# Editing a nanobody against a DUF4258 protein

A loop tyrosine stands out on the DUF4258 domain-containing protein of Acidiferrobacter sp. SPIII_3, offering its ring to a nanobody's CDR3. Every structure and outcome here comes from prediction, not experiment.

Target: MDCSEVKFSGHAVQRMFERDIPKAAIMAIINNGEIIQHYPSGVSVLILGFAGNRPLHVVVARLPEGGTCLVVTTYVPDPQIWSDDYRSRRTP

Starting nanobody: QVQLVESGGGLVQAGGSLRLSCVVSGSIPDINLFGWYRQAPGKQRELVAAIVDERFKGYVDSVKGRFTISKDNAKKTVYLQMNSLKPEDTADYFCNLEQFGEEPEDVWGQGTQVTVSS

Co-folded model of the target and the binder:
């Protein structure tokens, strides 16, 4: 994903702290990860990447001004919710 | 459960101002993005402005310097202040809330019409 500037929401910073996710890992996932979902508004995407063996989901909004990307939240995909490859929600 | 209701549209002469309001009913989730979108007849709906937290705002180039997005958490309301209006701003304006995480949601209002006459 091509971002001229990356900013972090307060919620994203809190999740990174709680989950021991370094900023460098999030930046690597933004640059090299796989976009697995475009949210319906067209502004936000879900990116899959890995920190070592740990899968991470990163929600990024591309704000309209100048390629600025905002990290909205991040989390470790819950295996009860997500498929074994972390790309799809399990059907109830 | 969450609903959005827009208001403040109307007919205005070019150069005029309007303030749109988007009132949120229900619980506002912690992880969200609000956006104002517009759709002119025969065109695709397009993003105009977005806000995450009170500090992180973005605008499309065509409205920069003229439009301001803001939110009042106490009133559960998101605003779009539109100044220096042009006929090309004529559209139906929609408020959108995107929720993320385990229970993602995408909520739209019914829209409010803005007509800018020359």
């Amino acid at each position: 994903m091509d971002c001229s500037e990356v900013k972090f929401s307060g919620h994203a910073v809190q999740r990174m702290f709680e989950r021991d996710i370094p900023k460098a890992a999030i930046m690597a996932i933004i640059n090299n990860g796989e976009i697995i979902q475009h949210y319906p508004s067209g502004v936000s995407v879900l990116i899959l990447g890995f920190a070592g063996n740990r899968p991470l989901h990163v929600v990024v909004a591309r704000l309209p001004e100048g390629g600025t990307c905002l990290v909205v939240t991040t989390y470790v995909p819950d295996p009860q919710i997500w498929s074994d490859d972390y790309r799809s929600r399990r059907t109830p | 459960q969450v609903q959005l209701v827009e208001s403040g549209g109307g007919l205005v002469q070019a150069g005029g101002s309007l303030r749109l309001s988007c009132v949120v009913s229900g619980s506002i989730p912690d992880i969200n993005l609000f956006g104002w979108y517009r759709q002119a007849p025969g065109k695709q709906r397009e993003l105009v402005a977005a806000i995450v937290d009170e500090r992180f705002k973005g605008y499309v180039d065509s409205v920069k310097g003229r439009f301001t997005i803001s939110k009042d958490n106490a009133k559960k309301t998101v605003y779009l202040q539109m100044n220096s209006l042009k006929p090309e701003d004529t559209a139906d304006y929609f408020c959108n809330l995107e929720q993320f995480g385990e229970e993602p949601e995408d909520v739209w209002g019914q829209g409010t019409q803005v007509t800018v006459s020359s």

Numbering runs sequentially along each chain, without an antibody scheme. Each variant edits the template, the best nanobody so far, and is compared with it.

## 1. F56N and G58T

Q: Do F56N and G58T in CDR2 leave binding unchanged?

A: No, predicted binding goes down. N56 hydrogen-bonds to the target's F8 backbone and T58 meets target L63, but the aromatic packing against target K7 disappears. Either edit could be responsible.

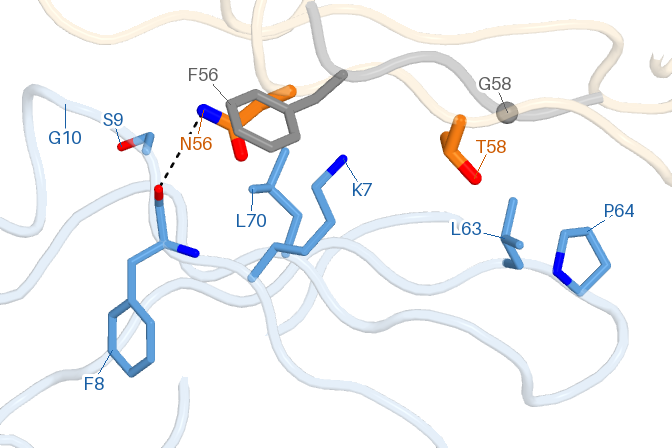
F56N and G58T near target K7, F8, L63 and L70, with old side chains gray, new ones orange and target residues blue. Each close-up shows one of several predicted models, with close polar atoms joined by dashes; the text goes by what most predictions agree on, which may be fewer bonds.

## 2. N96D and D106E

Q: What's the binding outcome of N96D with D106E in CDR3?

A: No meaningful shift is predicted. Position 96 still only grazes target S41. The longer E106 stays against target P40 and reaches the S41 backbone, without evident benefit.

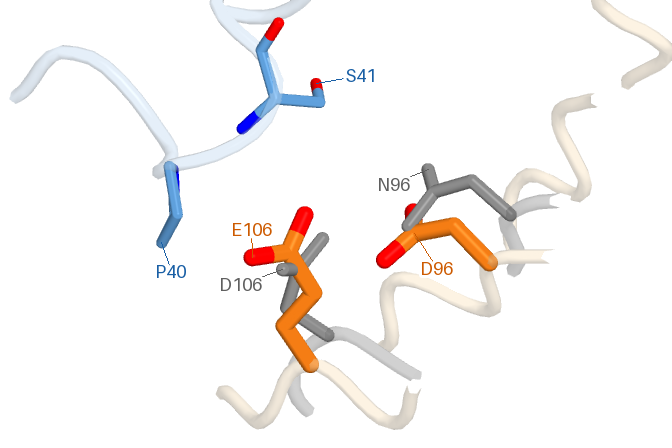
N96D and D106E beside target P40 and S41.

## 3. D30S

Q: Does the D30S variant outperform the template?

A: No, modelled performance is on par. This CDR1 aspartate has no stable partner, and serine merely brushes target H11.

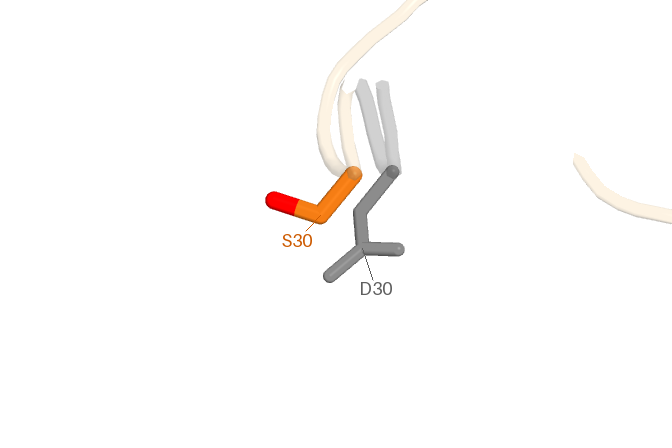
D30S, with no target residue near enough to draw.

## 4. E98N and E102N

Q: Is E98N with E102N in CDR3 positive, negative or null for affinity?

A: Null, the prediction suggests. N98 gives up hydrogen bonds to target S41 and S44, and N102 lets go of target I81 and R89. New contacts from binder E105 to target Q37 and Y39 may compensate.

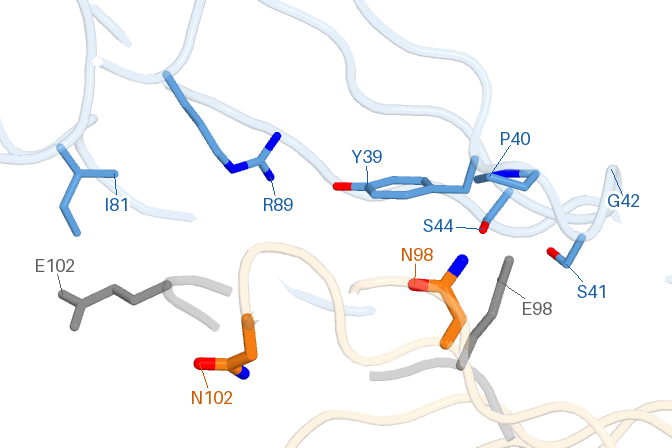
E98N and E102N with target Y39, S41, S44, I81 and R89.

## 5. F100W

Q: Does F100W in CDR3 strengthen, weaken or preserve binding?

A: It preserves it, by the computed estimate. Tryptophan occupies phenylalanine's place among target Y39, S44, V59 and V72 and adds a hydrogen bond to S44. The larger ring appears tolerated but unrewarded.

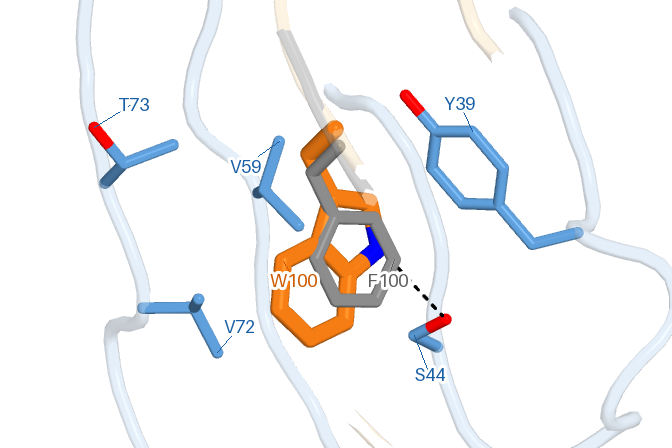
F100W among target Y39, S44, V59 and V72.

## 6. F100W and P104V

Q: Does F100W with P104V leave binding unchanged?

A: Yes, essentially unchanged in the model. W100 behaves as before, while V104 loses proline's contact with target R89, suggesting that this CDR3 contact is dispensable.

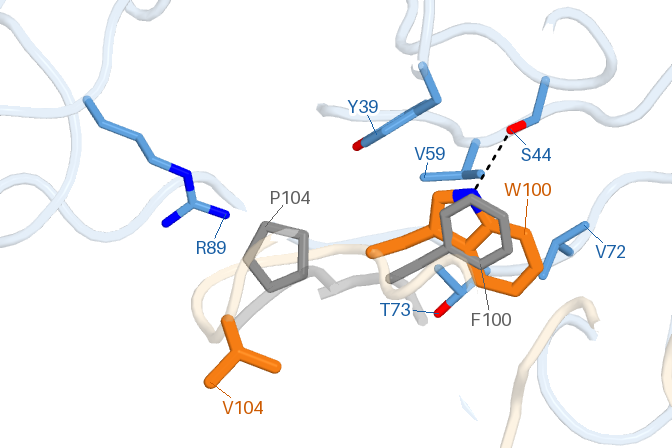
F100W and P104V with target Y39, S44, V72 and R89.

## 7. E98V

Q: What's the binding outcome of E98V?

A: A predicted reduction. Valine cannot make glutamate's side-chain hydrogen bonds to target S41 and S44. That is a plausible cause, though the modelled complex is too uncertain to show new contacts.

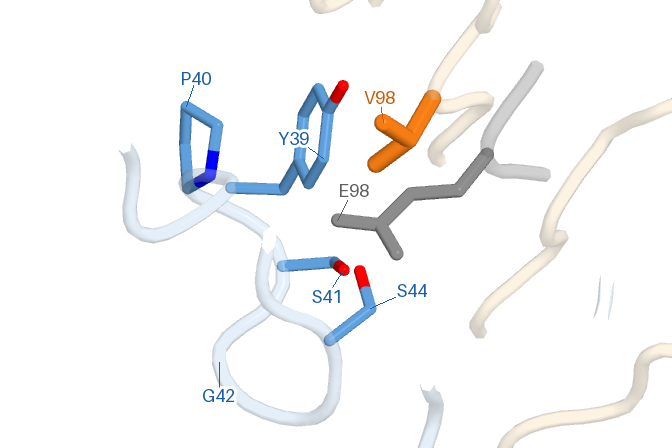
E98V near target Y39, S41 and S44.

## 8. I31S and P104E

Q: Is it correct to say that I31S with P104E outperforms the template?

A: No, the two are predicted to be level. In CDR1, S31 keeps isoleucine's contacts with target H11 and T73. E104 adds a salt bridge to target R89 and a hydrogen bond to target Y39. The edits may offset each other.

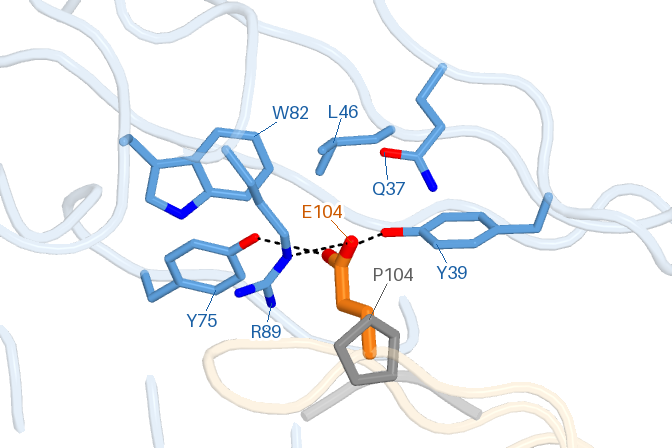
P104E near target Y39 and R89.

## 9. D106N

Q: How does D106N rate for affinity: positive, negative or null?

A: Strongly positive, as modelled, and this variant becomes the template. Asparagine rests on target P40 just as aspartate does. Elsewhere, binder D53 gains a hydrogen bond to the target's G10 backbone, and binder F56 reaches target S9. Removing a charge beside proline may help, but the local contacts don't explain so large a gain.

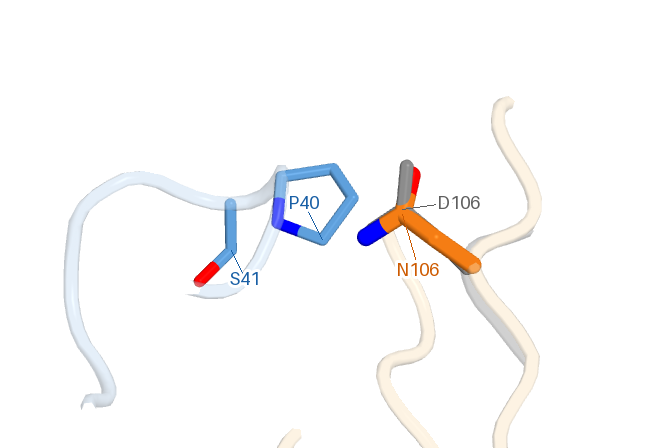
D106N beside target P40 and S41.

## 10. E98R

Q: Would you expect E98R to strengthen, weaken or preserve binding?

A: It weakens it greatly, by this prediction. Arginine still lies against target Y39 but loses the hydrogen bonds to target S41 and S44. A long, positive donor seems a poor substitute for an acceptor facing these serines.

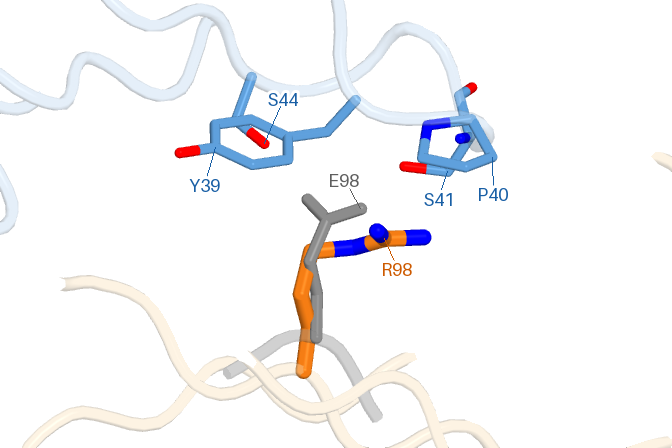
E98R near target Y39, S41 and S44.

## 11. G58K and E98T

Q: Do G58K and E98T leave binding unchanged?

A: No, computed binding falls sharply. T98 retains only target Y39, K58 finds no lasting partner, and framework L47 leaves target V43 and P64. Losing glutamate's hydrogen bonds probably matters, though neither edit is isolated.

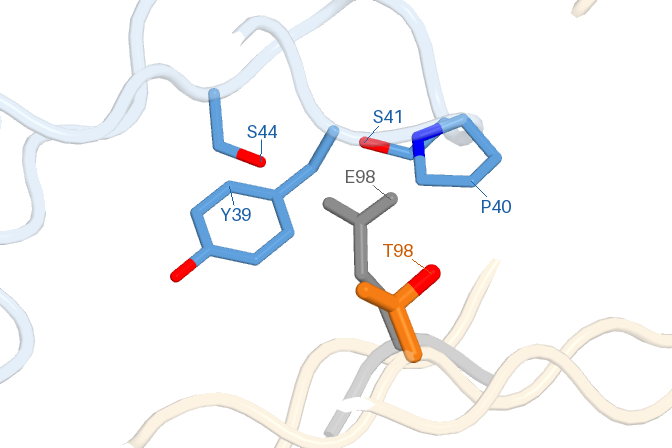
E98T near target Y39, S41 and S44.

## 12. Y59W

Q: What's the binding outcome of Y59W in CDR2?

A: The model predicts a reduction. Tyrosine skims target P64 and E65, tryptophan only P64, and binder D53 loses its bond to target G10. The extra bulk may shift CDR2.

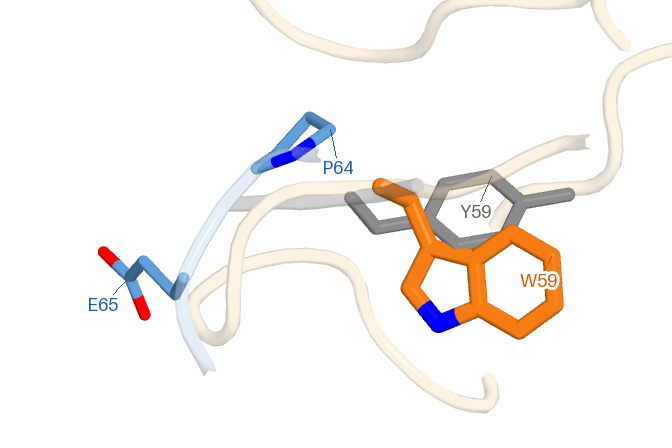
Y59W beside target P64 and E65.

## 13. I31S

Q: Does I31S alone outperform the template?

A: No, it is predicted to underperform. Serine still touches target H11 and T73, but the CDR2 contacts with target S9 and G10 vanish. A polar side chain may seat the binder less well here.

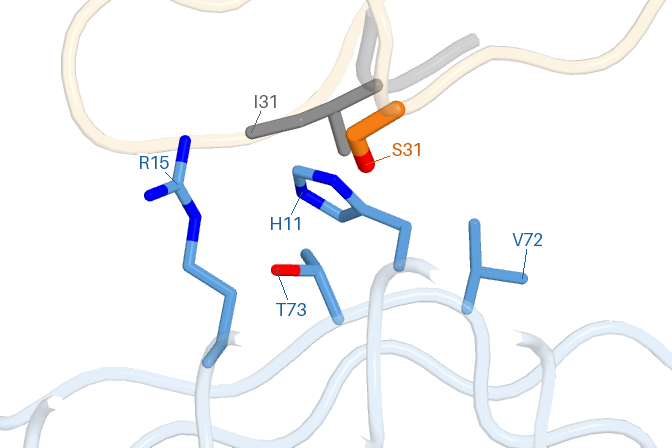
I31S near target H11 and T73.

## 14. I31T and F56P

Q: Is I31T with F56P positive, negative or null for affinity?

A: Most likely null, in the model. T31 keeps isoleucine's partners and hydrogen-bonds to target H11. P56 abandons target K7, S9 and L70, but binder K57 takes up K7, L63 and L70 on the target, perhaps filling the gap.

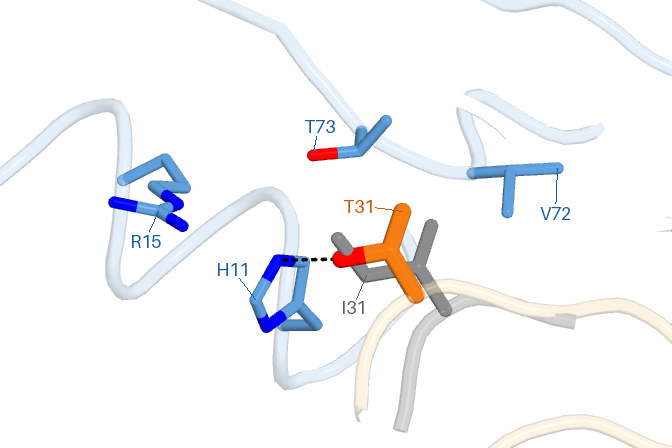
I31T near target H11 and T73.

## 15. I31F

Q: Does I31F strengthen, weaken or preserve binding?

A: It weakens it, by the computed estimate. Phenylalanine keeps target H11 but loses T73, and binder F56 slips off target S9. The ring may be too bulky for this spot.

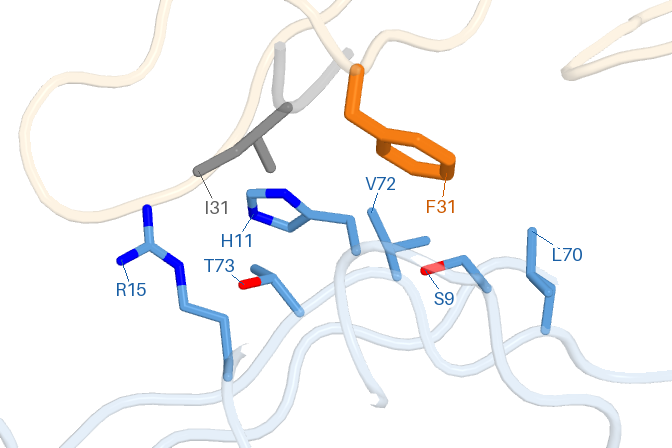
I31F near target S9, H11 and T73.

## 16. D30S and I31A

Q: Does D30S with I31A leave binding unchanged?

A: No, predicted binding goes up, and both edits join the template. A31 maintains the packing against target H11 and T73, while S30 makes a hydrogen bond to H11 that aspartate lacks. D30S alone changes little on the starting design, so alanine may make room for serine, but the credit belongs to the pair.

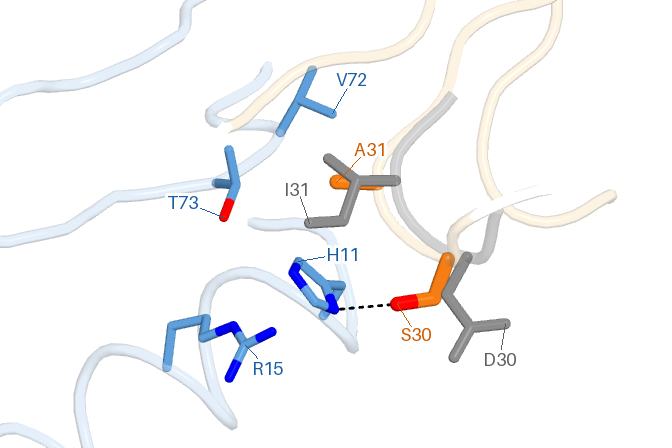
D30S and I31A near target H11 and T73.

## 17. F100Y

Q: What's the binding outcome of F100Y?

A: A predicted improvement, and the edit is kept. Tyrosine preserves the packing against target Y39, S44, V59 and V72 and adds a hydrogen bond to S44. Tryptophan makes such a bond without gain on the earlier template, so ring shape or the surrounding edits probably matter too.

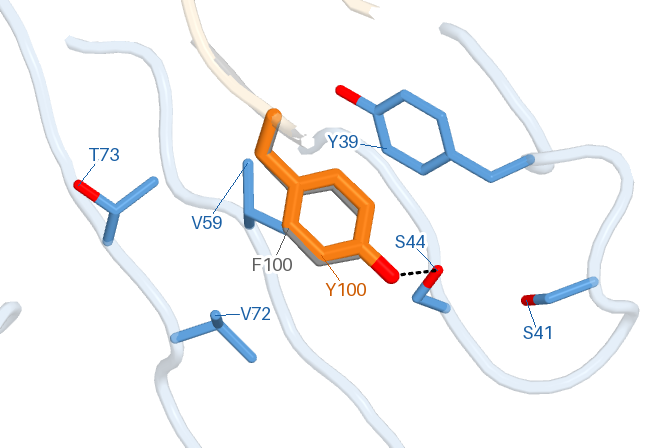
F100Y among target Y39, S44, V59 and V72.

## What this target wants

The best design carries D30S, I31A, F100Y and D106N. It is predicted to bind far better than the starting nanobody, with a confidently modelled interface.

Final nanobody: QVQLVESGGGLVQAGGSLRLSCVVSGSIPSANLFGWYRQAPGKQRELVAAIVDERFKGYVDSVKGRFTISKDNAKKTVYLQMNSLKPEDTADYFCNLEQYGEEPENVWGQGTQVTVSS

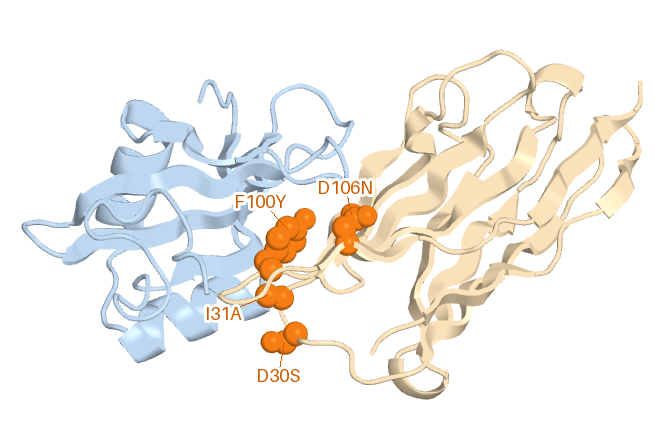
The final complex, with the target pale blue, the binder pale orange and the changed side chains as orange spheres.

In CDR3, the predictions favor glutamate at 98, hydrogen-bonding to target S41 and S44; tyrosine at 100, covering target V59 and V72 while bonding to S44; and neutral asparagine at 106, against target P40. In CDR1, they favor serine at 30 paired with alanine at 31, beside target H11. CDR2's V52 and F56 cover target L70, although proline at 56 is tolerated alongside I31T, and framework L47 rests on target V43 and P64.

The predictions argue against valine or arginine at 98, phenylalanine or a lone serine edit at 31, tryptophan at 59, and the pairs F56N with G58T and G58K with E98T. Asparagine at 98 holds level in its only test, together with E102N. An added hydrogen bond or salt bridge does not guarantee better predicted binding, so judge each edit by what happens across the whole interface.